The surface that this nanobody covered on its target, an inorganic diphosphatase from Chitinophagaceae, was a patch of β-strands with a protruding loop on one side and a charged helix on the other.

Target sequence: MQTIEVVIESPRATQAKFKFDPKSKLFKLSRLLPLGMVFPYDFGFIPGTVGEDGDPLDALVLSEFGSFTGAHLTCRVIGALKAVQGKEGKKGVRNDRYFCIPAGSITYSTIENIDQLGKEHHKQIEEFFINYNKVDGKIFSCLGTADAEKAIKMIKKGSR

Starting nanobody: QVQLQESGGGLVQAGGSLRLSCAASGQLSKNYQIGWFRQAPGKEREFVALIIWSKRFTYYADSVQGRFTISRDNAETTVYLQMNSLKPEDTAVYYCAARDGSSALFGGGFQYWGQGTQVTVSS

Predicted complex (target, then binder):
């Protein structure tokens, strides 16, 4: 079982989008989500990686507990939502979402792959990211999913 | 309900060109996202190109960037994939796929698929 580290920026159920500022080494409030919208899971990044947009790879952490901004979690990877992000009339970039579970999770100990989350669950997560980006004037388009093995390989390719 | 039919596949020598067409029937809005995928024998189906017509947005897999161009006819519901500088590695069955951009379905995948058209690139 291979694990990765995830740093949480915006905990589940918060309306606040926090982002790590490497210069100050603090987490800064970047913006608020629209009224009625909250993060459905802990949202953060995989340190030591770089995606096509120049930022570290993004992760969602499914857990039975709430987390907090700045928490470091050792997680296992269950897959990824493959996606492209960009602005109208511009070249898009890959902006995948890696799905993770804390290594010590009891409730989710039997979930090994993203497809075990169910069709309706995937639909709602995708709708969240579409709307999340739309408010920012960005297009978010899903290309499909990757299973755990493929997602780990994708993360390794993005490691620096 | 949307039905998709690919055409334009065939045999071509390396360095050559082909243009694939994807004809759509049914209720296809300008907000549909249209993609091309391909599958070589014994390999997983892979993404090739995406177009979101209403947003003038396109995206290409690295392996085809600069060689392939996806486009859509404004007057008709036909999407094209212009494939230039073809390589033997481009040999595959090419599938046209569509999804409604106003809703997410099937775990981030595409909901409508064509039957596929064979492209064979000989060296």

All structures here were computed, and the outcomes are judgments of those modelled interfaces, with nothing measured. Residues are numbered sequentially along each chain, without an antibody numbering scheme. Every swap was in the binder, and each mutant was compared with the parent, the best design so far.

At the start, binder K55, R56, F57 and Y59 in CDR2 engaged the target's E88 loop and neighboring strands, while CDR3 reached target K119, K123 and E126 on the helix.

L50D+S54F+G107N was predicted to be severely damaging. Binder L50 and S54 in CDR2 and G107 in CDR3 had only grazed the target, and the mutant could not be placed reliably. An aspartate near hydrophobic target L143 may have been costly, but the three swaps cannot be separated. The starting design remained the parent.

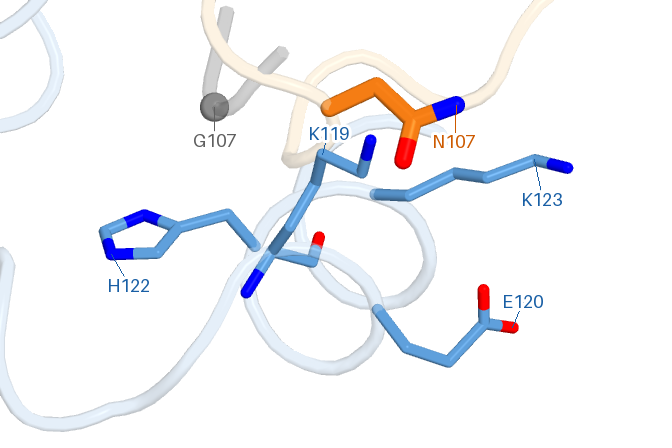
G107N near target K119, E120, H122 and K123, with the mutant overlaid on the parent's pose; old side chains are gray, new ones orange and target residues blue. Dashes in these pictures mark polar contacts in a single prediction; some don't hold up in repeat predictions, and the text doesn't count them.

W53S+G107K+G108N came out ahead in the prediction and became the parent. The contacts do not explain why. None of the new residues touched the target steadily, and the backbone hydrogen bond from binder G108 to target E126 disappeared, as did some packing by binder K55 and A104. Replacing two flexible glycines may have reshaped CDR3.

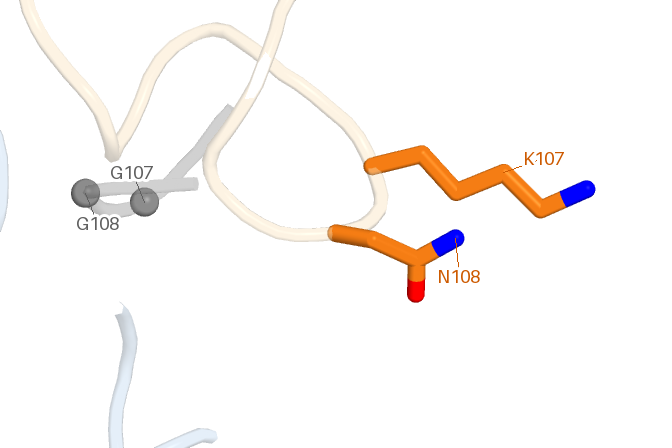
G108N and G107K, with the old binder overlaid on the new pose and no target residue close enough to draw.

With F57Y+A104S+L105G, the modelled interaction got much weaker, and no dependable pose emerged. Binder F57 had rested on target V84, Q85, G86, G92 and I139, while A104 and L105 in CDR3 had packed against target K123. Both ends of the interface changed at once, leaving the cause open.

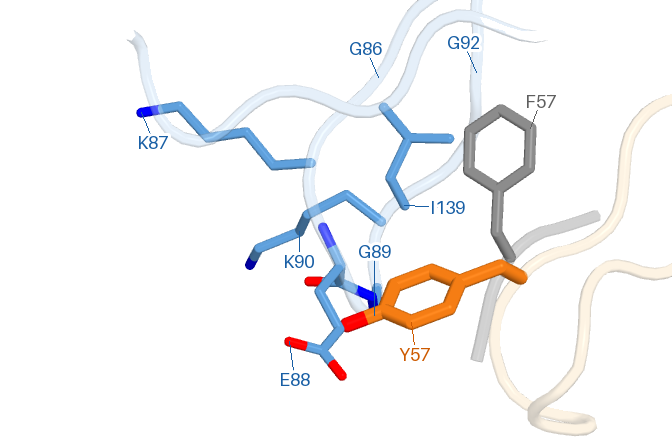
F57Y near target G86, E88, G92 and I139, with the mutant overlaid on the parent's pose.

F57Y+G101I+S102G also fell far behind in the prediction. The tyrosine kept only target I139 among the phenylalanine's five partners, and binder R56 lost its backbone bond to target G89. Tyrosine adds just a hydroxyl, but that group needs room and a polar partner, which this snug site may lack. In CDR3, I101 merely brushed target I130, and G102 traded the serine's hydrogen bond to target E126 for a backbone bond to K123.

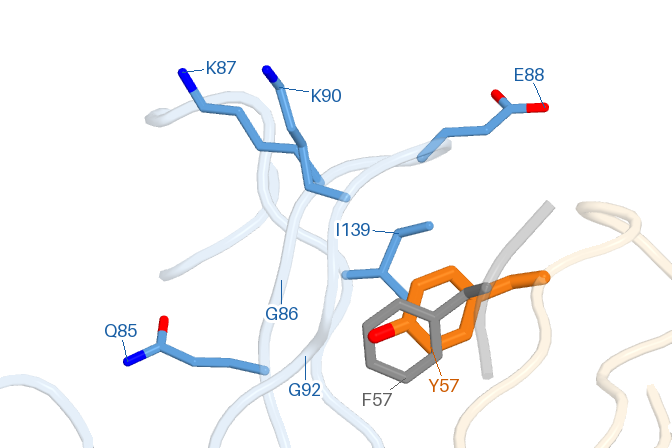
F57Y among target Q85, G86, G92 and I139.

I52S+F57Y+R99Y made the modelled interaction far weaker, with no trustworthy pose. Besides altering the ring at 57, it shortened binder I52, which had lightly touched target I139 and S141. It also removed R99 in CDR3, a hydrogen-bonding partner of target S141 and the C142 backbone.

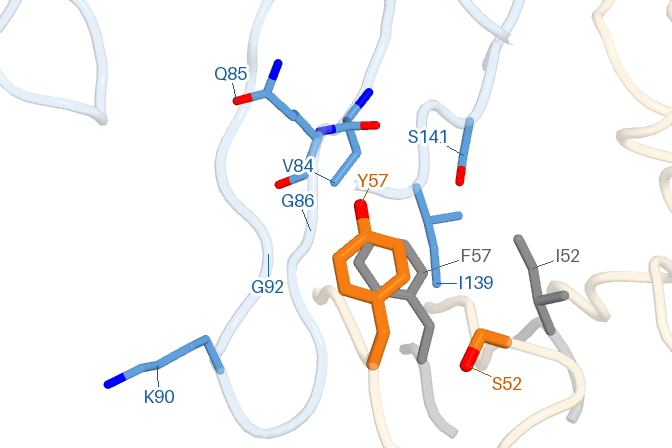
F57Y and I52S near target V84, G86, I139 and S141.

F57Y+S102G+A104S was predicted to be highly damaging too, and its placement was uncertain. The glycine removed the serine side chain from a position that had bonded to target E126. Still, F57Y had now accompanied large losses with varied companions, making it a strong suspect, though it was not tested alone.

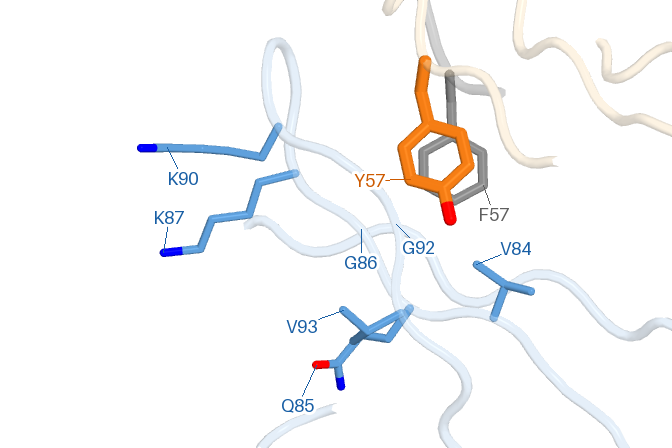
F57Y beside target V84, Q85, G86 and G92.

For S102R+A104S+L105G, the modelled interaction got stronger, and this mutant became the parent. Binder A104 and L105 had leaned on target K123. Now S104 packed on target E126 and hydrogen-bonded to E127, while the G105 backbone bonded to E126. Binder R99 gained a salt bridge to E126 and K107 a backbone bond to target T145, although R102 itself found no steady partner.

Small residues plausibly let CDR3 settle against the helix's glutamates. The same A104S+L105G pair had fared badly alongside F57Y, a reminder that a losing combination can contain usable swaps.

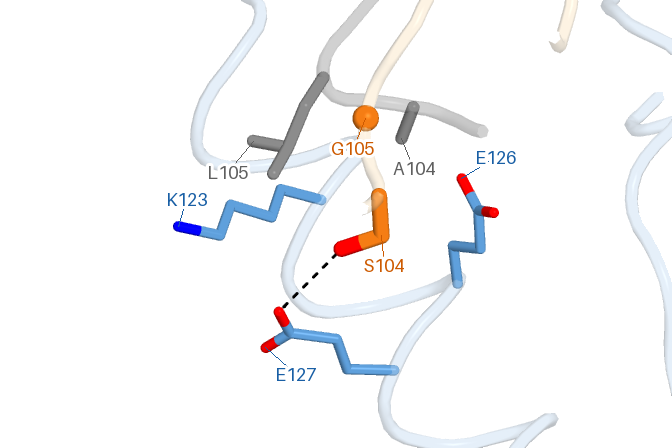
A104S and L105G near target K123, E126 and E127, with the old binder overlaid on the new pose.

R99Y+N108D+G109A came out far behind in the prediction. Binder Y99 still hydrogen-bonded to target E126, but a neutral side chain cannot replace arginine's salt bridge. D108 had no steady contact, while A109 gained packing on target C142. Binder S104 lost its bond to target E127 and K107 its bonds to T145, suggesting a wider disturbance of CDR3.

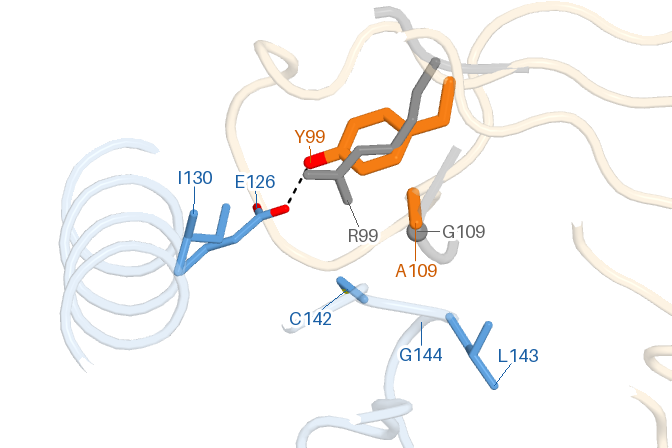
R99Y and G109A near target E126, I130, C142 and L143.

R99Y+G105L+F110H greatly weakened the modelled interaction. Binder Y99 and L105 only skimmed target E126, so both the salt bridge and the glycine's backbone bond were gone. H110, like the phenylalanine before it, made little contact. Binder S104 shifted its hydrogen bond from target E127 to E126, and K107 lost one bond to T145.

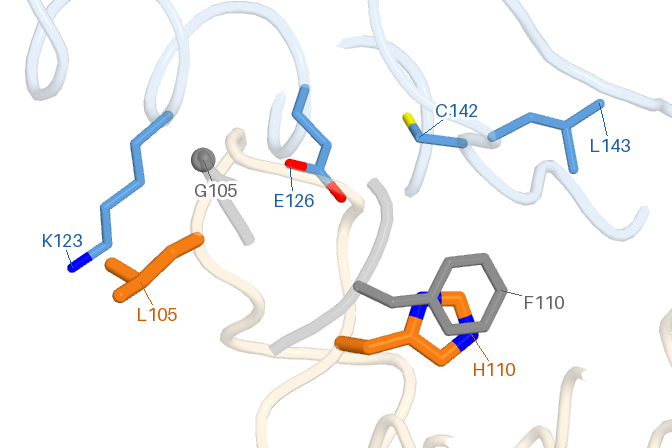
G105L and F110H near target K123, E126, C142 and L143.

The prediction rated Q33M+F57R+G109T very damaging and offered no reliable pose. Methionine in CDR1 could not be expected to reproduce the hydrogen bond from binder Q33 to target S141, and arginine put a flexible, charged chain where a flat ring had packed. Binder G109 had made only glancing contacts. Any of the three swaps could have contributed.

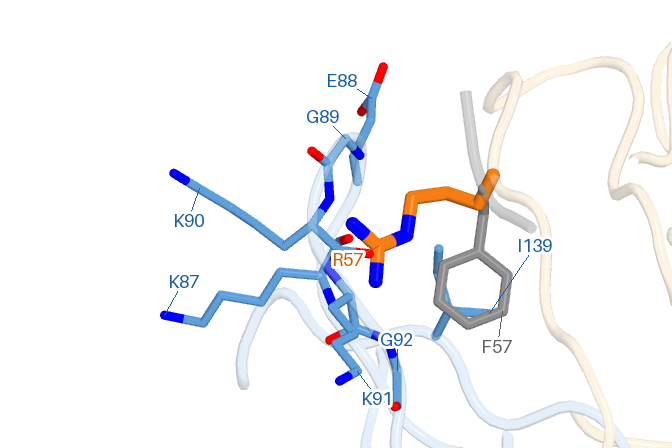
F57R near target E88, K90, G92 and I139, with the mutant overlaid on the parent's pose.

R56D+R99Y+G105L left the modelled interaction much weaker. Binder D56 kept the backbone bond to target G89 but replaced a salt bridge to E88 with a like charge, and Y99 had no steady contact. L105 retained its backbone bond to target E126 and added packing on E126 and C142, so leucine could fit there. That evidently did not offset losing two salt bridges, along with binder S104's contacts.

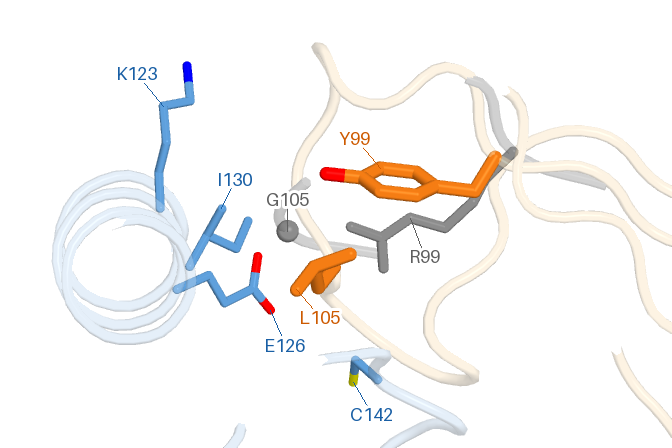
G105L and R99Y near target K123, E126, I130 and C142.

K55R+S104A+G109R finished far behind in the prediction. Binder R55 kept the lysine's contacts with target G89 and I139 and gained a salt bridge to E88. However, A104 had no hydroxyl for target E127, R109 only brushed target T145, and binder K107 lost its bonds to T145. The CDR3 losses probably outweighed the new ion pair.

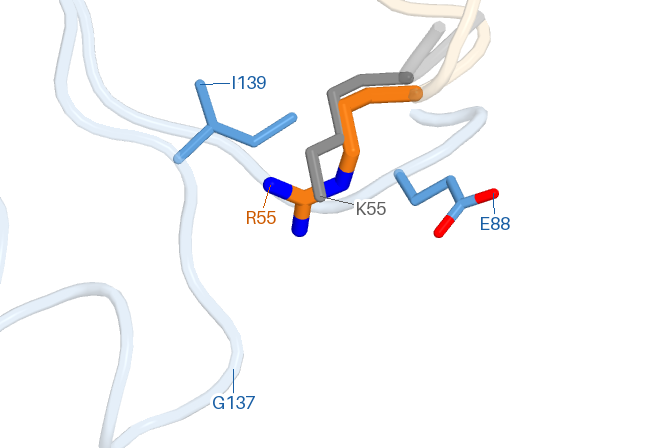
K55R beside target E88, G137 and I139.

L50R+R56F+S104D was predicted to be severely damaging, and the binder had no convincing placement. The swaps put a charge near hydrophobic target V84 and L143, removed the salt bridge to target E88, and set a carboxylate beside target E126 and E127. Each is a plausible liability.

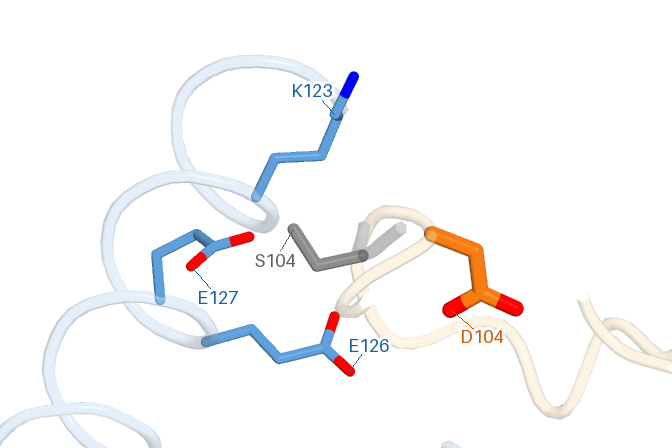
S104D near target K123, E126 and E127.

Under L50D+F57Y+Y59P, the modelled interaction got far weaker and the pose became uncertain. Two previously suspect swaps were joined by the loss of binder Y59, whose ring had packed on target V84, G92, V93 and R94 while it hydrogen-bonded to E52. Proline offers neither an aromatic ring nor a hydroxyl, and can distort a strand.

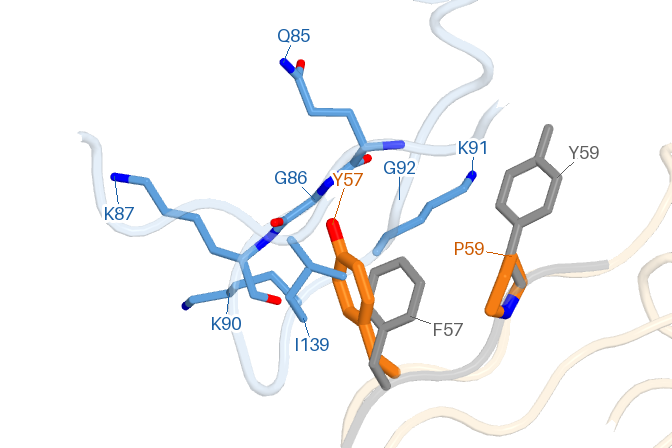
F57Y and Y59P near target Q85, G86, G92 and I139, with the mutant overlaid on the parent's pose.

Y59L+F106L+F110W came out far behind in the prediction, again without a dependable pose. Leucine preserved hydrophobicity at 59 but had no way to bond to target E52. Binder F106 and F110 had touched the target only lightly, which points toward Y59L, although they might have supported the shape of CDR3.

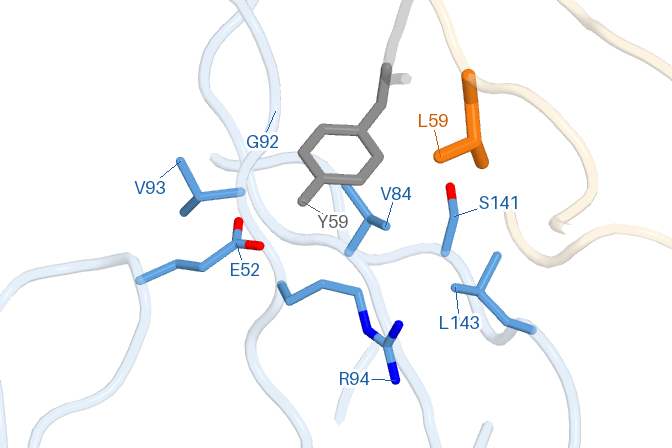
Y59L among target E52, V84, G92, R94 and L143.

The best design overall therefore carried W53S+G107K+G108N and S102R+A104S+L105G. Its modelled interaction was much stronger than the starting design's, and its interface was predicted with confidence.

Final nanobody: QVQLQESGGGLVQAGGSLRLSCAASGQLSKNYQIGWFRQAPGKEREFVALIISSKRFTYYADSVQGRFTISRDNAETTVYLQMNSLKPEDTAVYYCAARDGRSSGFKNGFQYWGQGTQVTVSS

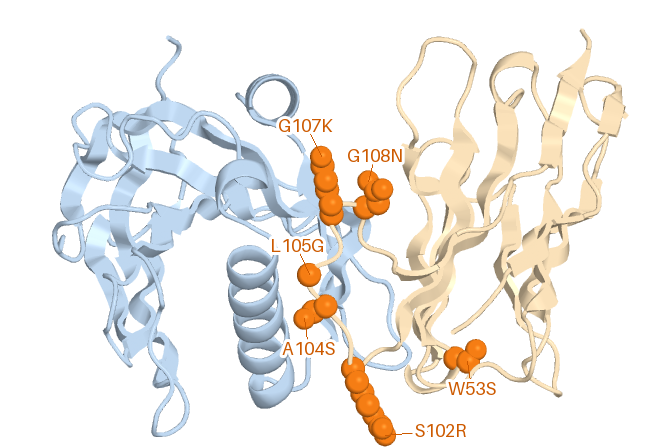
The whole final complex, with the target pale blue, the binder pale orange and side chains that differ from the start as orange spheres.

For this target, the predictions favor two aromatic residues in CDR2: binder F57 against target V84, G86, G92 and I139, and Y59 packing nearby while bonding to target E52. Beside them, they favor basic residues at binder 55 and 56, with backbone bonds to target G89 and a salt bridge from R56 to E88. Binder Q33 supplies a polar partner for target S141, and framework F47 a hydrophobic one for L143.

In CDR3, the favored arrangement pairs binder R99 with target E126, a small hydrogen-bonding serine at 104 with E127, and the G105 backbone with E126. Binder K107 adds a salt bridge to target D115 and backbone bonds to T145.

Because swaps always came in groups, the cautions are inferences. The predictions argue against tyrosine or arginine at binder 57, losing the tyrosine at 59 or the arginine at 99, charges at 50, and acidic side chains facing target E88, E126 or E127.